Antibody substitutions against a HypC family chaperone

A glutamate sits on a beta strand, just ahead of a short glycine-containing loop, in the HypC/HybG/HupF family hydrogenase formation chaperone from Spartinivicinus. This protein was the target for an antibody Fv.

Target sequence: MCLGIPAKIIAITDLANSLALAETAGVQRQVSVAMLTLKGKTIESLVGEWVLLHVGFAMALINQEEADRALDLLAQMDPDSQ

Starting Fv: VH: QVQLQESGPGLVKPSETLSLTCTVSGGSISNAKAQWGWIRQPPGKGLEWIGSIYASGTTYYNPSLKSRVTISVDTSKNQFSLKMNSMTAADTAVYYCARAQIYIDKEKGGQVSPAIAYWGQGTLVTVSS VL: QSALTQPPSVSGAPGQRVAISCTGSSAFSLGDSAVHWYQQLPRTAPKLLIYGNSNRPSGVPDRFSGSQSGTSASLVITGLQPEDEADYFCQSRDSSVGATVFGTGTKVTVL

The two are predicted to dock like this:
Amino acid sequence: MCLGIPAKIIAITDLANSLALAETAGVQRQVSVAMLTLKGKTIESLVGEWVLLHVGFAMALINQEEADRALDLLAQMDPDSQ
Amino acid sequence: QVQLQESGPGLVKPSETLSLTCTVSGGSISNAKAQWGWIRQPPGKGLEWIGSIYASGTTYYNPSLKSRVTISVDTSKNQFSLKMNSMTAADTAVYYCARAQIYIDKEKGGQVSPAIAYWGQGTLVTVSS
Amino acid sequence: QSALTQPPSVSGAPGQRVAISCTGSSAFSLGDSAVHWYQQLPRTAPKLLIYGNSNRPSGVPDRFSGSQSGTSASLVITGLQPEDEADYFCQSRDSSVGATVFGTGTKVTVL
């Protein structure tokens, strides 16, 4: 079982190719949002939203509580990061 | 061509708040690939980053300054601003507003490192009684 | 705030080669983050000279080149010209806090 890495979408860097800037714990990376099911949302509306990343792809939208829980789990896996 | 112009007072009294505005022309502050920033340079000294903001409102601050700095965006005016509280003589500097373009390093997993491609001409702020 | 270390000054005669180093400190080590370089002519704002370690923006002469290896970055000016007399700053990003970090600056003097 693979734990998704929570990240916040900071910007859409390439709308045509569904690429966004995402941040996890200060590290910013370009990721693909092409695999998300948006359910009536535009890609631009992802800015400010949390996602779960797997190998550079956003796999799911999550809410703030889910993001906080995922970040807490990651912190438990690396006790020096607290 | 994107141009940036700082505006605000050139003289601030000790303990008071500095308020600067950067007006962006030739481009939109809502550009998704841009990060907007403030950098200062004391006379004869080096560059110090103050903070940066994306149009989304997400902000980053220099840890040594963050307790007294606020950066904000006003998209309706195509402007972003800096407020810095509790000014002292040590804060006397030329203040630059800036636009960074994101640089994406494909060989490092798409890691982003903004490069400051556009600088305002700078405004001297003197803190004196 | 941490800074990247640069020599305070370097000098050369016209046509010569000068190199400017940029290294981390005990508080911040150059790592995977790209290094950018800025030229600041007297009484002007800085201008982007090199980005992403080695890329030149349009209009920057090819006598300017940059590189990064391990914990160090370097800016090289070949064929030094009088107009290259300026301050030069490296810059990188501390990803752990999203902070921009500038180098201490190097004054290039053309003899």

All structures and binding effects here were computed, and experiments might show otherwise. Numbering runs sequentially along each chain, and residues without a heavy-chain or light-chain label belong to the target. Each variant was built on and compared with the incumbent, the best design so far. The starting Fv had no reliable pose.

The first variant changed heavy-chain tyrosine 54 to aspartate and tyrosine 60 to phenylalanine, and its predicted grip was looser. These CDR-H2 substitutions traded a ring for a charge and removed a hydroxyl, but neither design docked convincingly, so contacts offered no explanation.

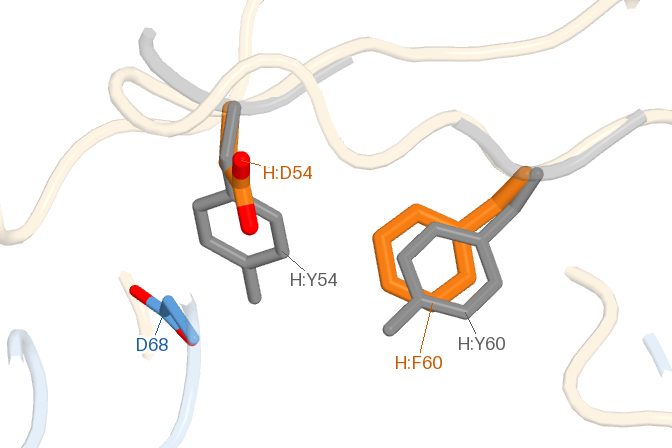
Heavy-chain Asp54 and Phe60 with target Asp68, the old binder laid onto the new pose; in close-ups, old side chains are gray, new ones orange and target residues blue. Throughout, dashed lines are the polar contacts of just the one model drawn; a bond that most other predictions lack is treated as absent in the text.

Carrying heavy-chain threonine 58 to tryptophan and light-chain serine 95 to tyrosine, the Fv was impaired in predicted binding. The added aromatic bulk in CDR-H2 and CDR-L3 left the pose unresolved, and the starting design stayed.

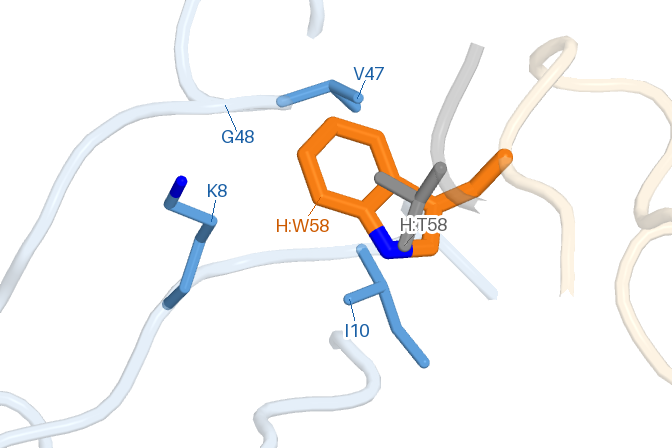
Heavy-chain threonine 58 to tryptophan, with target Lys8, Ile10, Val47 and Gly48.

With heavy-chain isoleucine 104 to valine, the Fv was expected to attach more firmly. A credible pose emerged, with this CDR-H3 valine against Thr13 and Gln30. Being one carbon smaller may have let the loop settle against the strands. This variant became the incumbent.

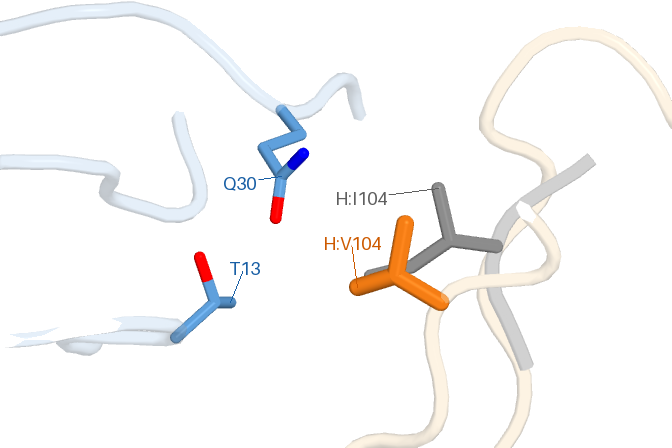
Heavy-chain isoleucine 104 to valine, with target Thr13 and Gln30.

The model suggested that heavy-chain serine 56 to tryptophan hindered recognition. The CDR-H2 serine had rested on Ile10, whereas the variant had no dependable pose. There was probably too little room for an indole.

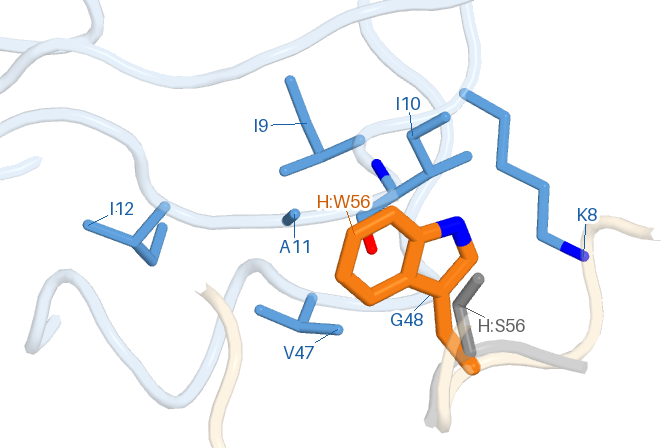
Heavy-chain serine 56 to tryptophan, laid onto the earlier pose, with target Lys8 through Ile12, Val47 and Gly48.

I'd call heavy-chain alanine 32 to phenylalanine with valine 104 to leucine a heavy loser for predicted binding. The CDR-H1 alanine had packed on Ile12 and shared a backbone hydrogen bond with it, while the valine had met Thr13 and Gln30. With both enlarged, the pose became uncertain, and either could have been responsible.

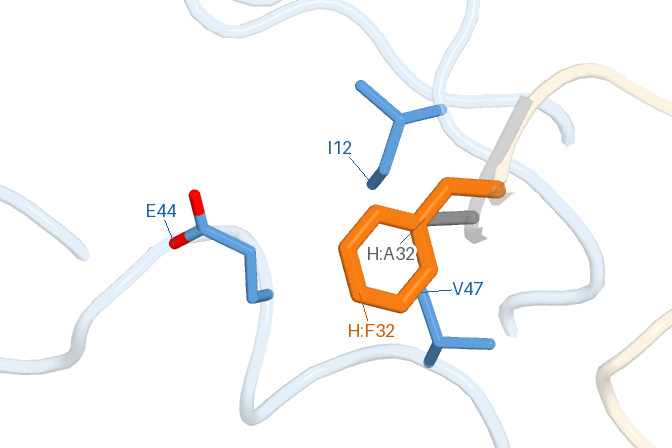
Heavy-chain alanine 32 to phenylalanine, with target Ile12, Glu44 and Val47.

With heavy-chain tyrosine 54 to asparagine and light-chain arginine 93 to asparagine, computed binding went down sharply. The tyrosine had covered Ile10 and Leu21, and both it and the CDR-L3 arginine had hydrogen-bonded to Gln28. Short amides presumably lacked the surface and reach to replace them, and no trustworthy pose remained.

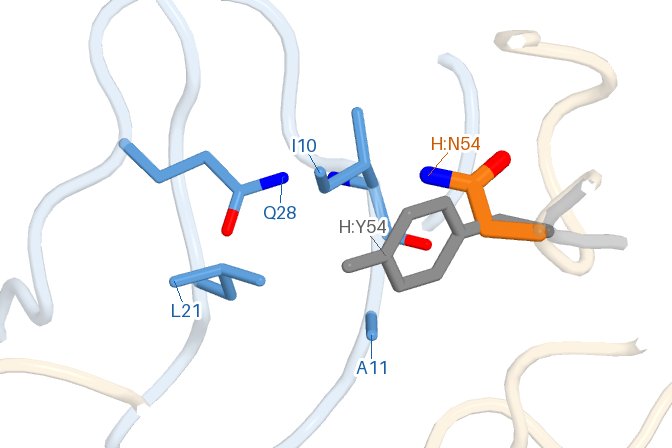
Heavy-chain tyrosine 54 to asparagine, laid onto the earlier pose, with target Ile10, Ala11, Leu21 and Gln28.

The variant with heavy-chain threonine 58 to tryptophan and valine 112 to glutamine had a modelled grip about as tight as before. The tryptophan kept the threonine's contact with Ile10, reached Lys8 and Gly48, and hydrogen-bonded to the Ile9 backbone. The CDR-H3 glutamine preserved packing on Leu21 and Gln28 and added hydrogen bonds to the latter. Losses elsewhere, including heavy-chain Tyr54 leaving Leu21, may have offset these gains. The incumbent stood.

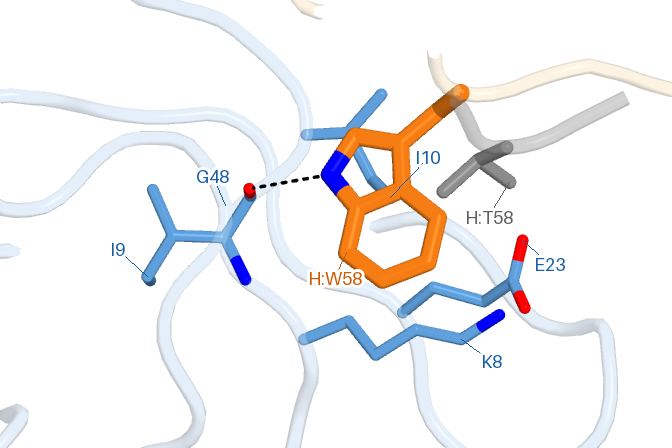
Heavy-chain threonine 58 to tryptophan, with target Lys8, Ile9, Ile10, Glu23 and Gly48.

Carrying heavy-chain alanine 32 to leucine and light-chain glycine 98 to arginine, the Fv was greatly improved in predicted binding. The leucine kept the alanine's hold on Ile12 and extended to Glu44 and Val47, apparently filling spare space. Where the CDR-L3 glycine had made no lasting contact, the arginine formed a salt bridge with Glu23 and lay against Gly26. The CDR-H3 backbone also gained hydrogen bonds to Arg29, although heavy-chain Tyr54 and light-chain Arg93 lost theirs to Gln28. Credit could not be divided, and both substitutions were carried forward.

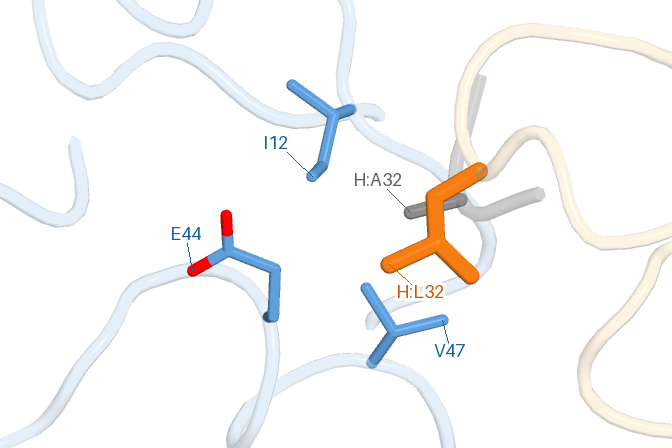
Heavy-chain alanine 32 to leucine, with target Ile12, Glu44 and Val47.

With heavy-chain tyrosine 60 to histidine, the Fv was predicted to attach much less firmly. The tyrosine had packed on Glu23 and hydrogen-bonded to both it and Gln28. Histidine kept only the bond to Glu23, and the pose shifted, suggesting that the shorter residue could not bridge the neighbouring strands.

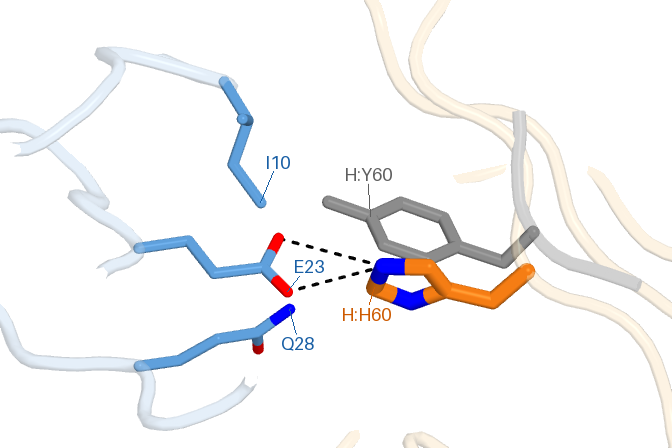
Heavy-chain tyrosine 60 to histidine, with target Ile10, Glu23 and Gln28.

The model suggested that heavy-chain isoleucine 102 to phenylalanine with light-chain serine 95 to proline left recognition essentially unchanged. The CDR-H3 phenylalanine added Ala11 to the existing Leu21 contact, and the proline added Gly26 to Val27. However, heavy-chain Tyr60 lost its bond to Gln28, perhaps cancelling the extra packing. Neither substitution was kept.

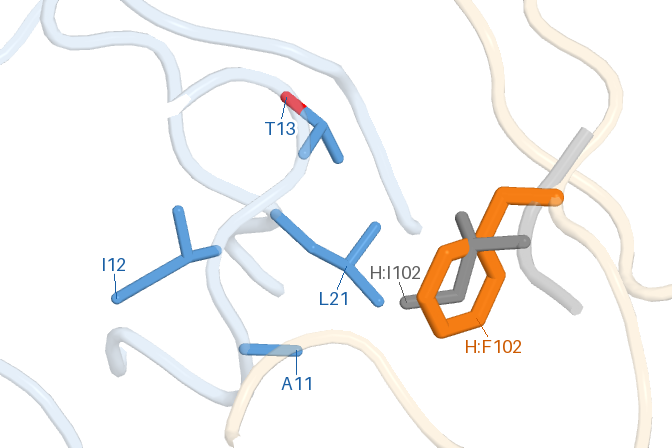
Heavy-chain isoleucine 102 to phenylalanine, with target Ala11, Ile12, Thr13 and Leu21.

I'd call heavy-chain glycine 110 to arginine a major loser for modelled binding. Its backbone hydrogen bond with Gln30 survived, and the modest packing changes around Ile12 and Thr13 hardly explained so large a drop. Glycine may have allowed a CDR-H3 conformation that a side chain would strain.

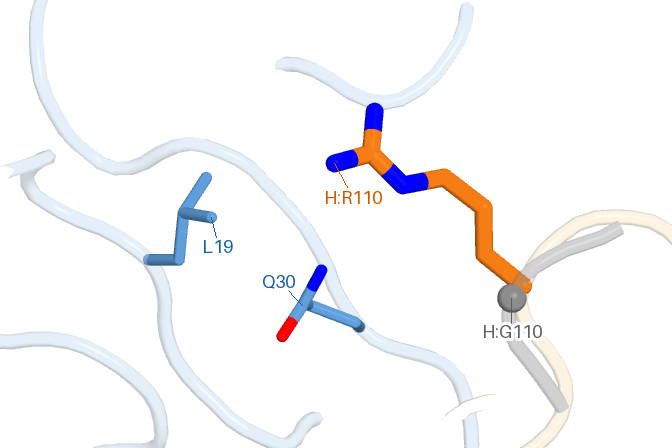
Heavy-chain glycine 110 to arginine, with target Leu19 and Gln30.

For light-chain serine 95 to threonine, predicted binding went down. Serine had packed on Val27, but threonine only grazed Gly26 and Val27, and the CDR-H3 backbone lost its bonds to Arg29 and Gln30. Since proline had been tolerated in a paired variant, branching at the beta carbon seemed a likelier problem than size alone.

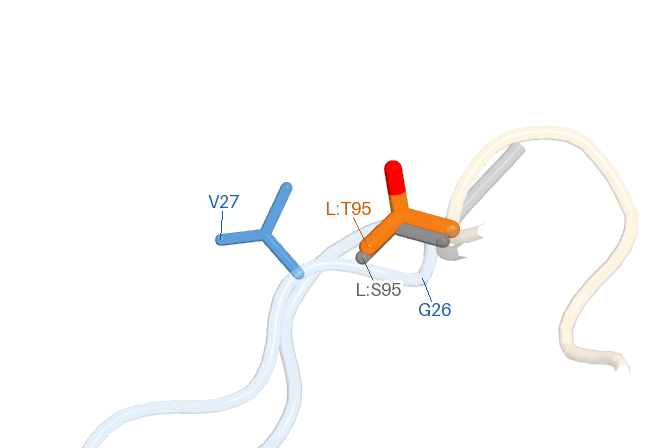
Light-chain serine 95 to threonine, with target Gly26 and Val27.

The variant with heavy-chain isoleucine 29 to valine and lysine 33 to serine had a tighter predicted grip. Both sat in CDR-H1, where position 29 made no persistent target contact before or after. The lysine had leaned on Ile12, whereas the serine hydrogen-bonded to its backbone, plausibly a better use of a strand edge. An indirect effect of the valine remained possible, and both entered the incumbent.

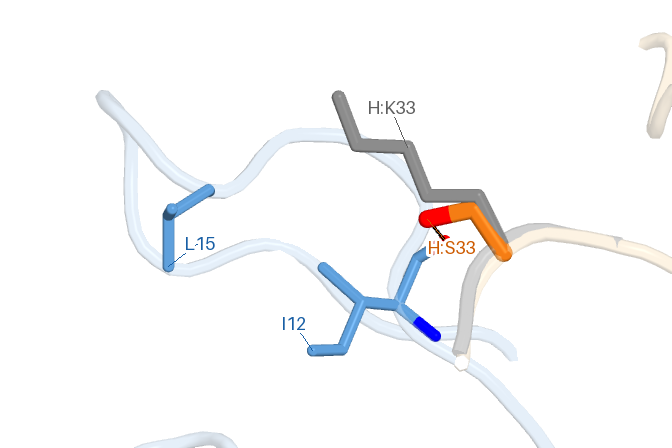
Heavy-chain lysine 33 to serine, with target Ile12 and Leu15.

Carrying light-chain arginine 98 to threonine, the Fv fell below the incumbent in computed binding. The Glu23 salt bridge disappeared, threonine merely brushed Gly26 and Gln28, and CDR-H3 lost backbone bonds to Gln28 and Arg29. This single substitution supported a contribution from the arginine itself, probably through its charge and reach.

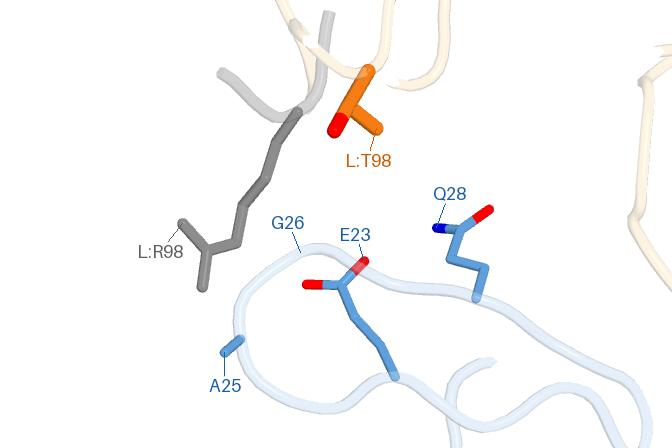
Light-chain arginine 98 to threonine, with target Glu23, Ala25, Gly26 and Gln28.

With heavy-chain tyrosine 60 to phenylalanine and light-chain arginine 93 to lysine, the Fv was expected to attach far less firmly. Phenylalanine packed on Ile10, Glu23 and Gln28 but lacked the hydroxyl that had bonded to the latter two. The arginine had formed a salt bridge with Glu23, bonded to the Gly26 backbone and packed on Gln28, while lysine scarcely reached Gln28. Keeping a ring and a charge seemed insufficient without the hydrogen-bonding geometry, though the two effects were not separated.

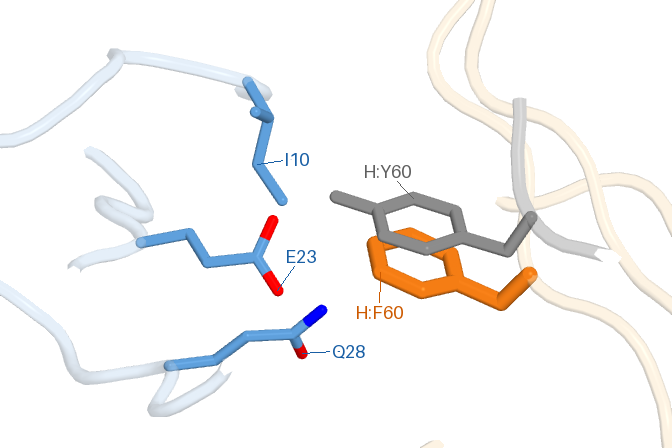
Heavy-chain tyrosine 60 to phenylalanine, with target Ile10, Glu23 and Gln28.

The model suggested that light-chain aspartate 32 to serine had little effect on recognition. Neither residue at this CDR-L1 position engaged the target consistently, and the incumbent stayed.

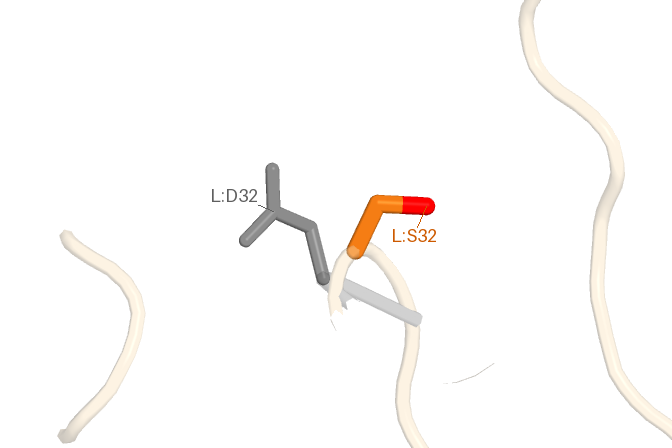
Light-chain aspartate 32 to serine, with no target residue close enough to draw.

The best design overall therefore carried the substitutions to heavy-chain Val29, Leu32, Ser33 and Val104 and light-chain Arg98. It had a confidently modelled interface and far better predicted binding than the start.

Final Fv: VH: QVQLQESGPGLVKPSETLSLTCTVSGGSVSNLSAQWGWIRQPPGKGLEWIGSIYASGTTYYNPSLKSRVTISVDTSKNQFSLKMNSMTAADTAVYYCARAQIYVDKEKGGQVSPAIAYWGQGTLVTVSS VL: QSALTQPPSVSGAPGQRVAISCTGSSAFSLGDSAVHWYQQLPRTAPKLLIYGNSNRPSGVPDRFSGSQSGTSASLVITGLQPEDEADYFCQSRDSSVRATVFGTGTKVTVL

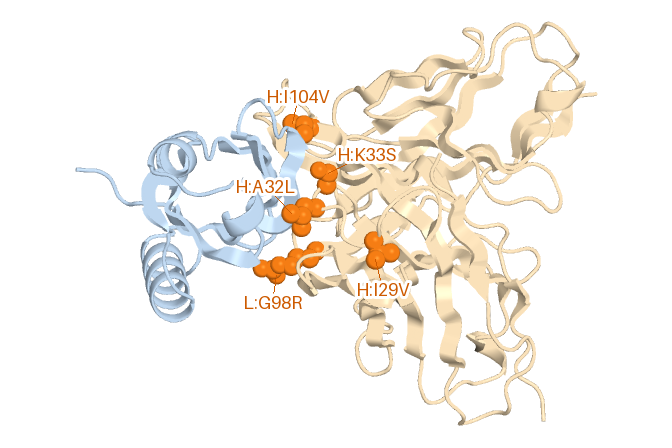
The final complex, with the target pale blue, the binder pale orange and side chains that differ from the start as orange spheres.

The predictions favored surrounding Glu23 with long hydrogen-bonding side chains: arginines at light-chain 93 and 98, and a tyrosine at heavy-chain 60 that also reached Gln28. Around Ile12, they favored leucine at heavy-chain 32 beside a serine at 33 that could bond to the target backbone. Heavy-chain Tyr54 and Ile102 supplied nonpolar cover for Ile10, Ala11, Thr13 and Leu21. Along Gln28 to Gln30, the preference was for CDR-H3 backbone hydrogen bonds, with glycine at heavy-chain 110 and a compact valine at 104.

They argued against shortening the partners of Glu23, putting tryptophan at heavy-chain 56 or arginine at 110, and placing threonine at light-chain 95. Extra contacts alone did not ensure better predicted binding, particularly when existing hydrogen bonds were lost along the way.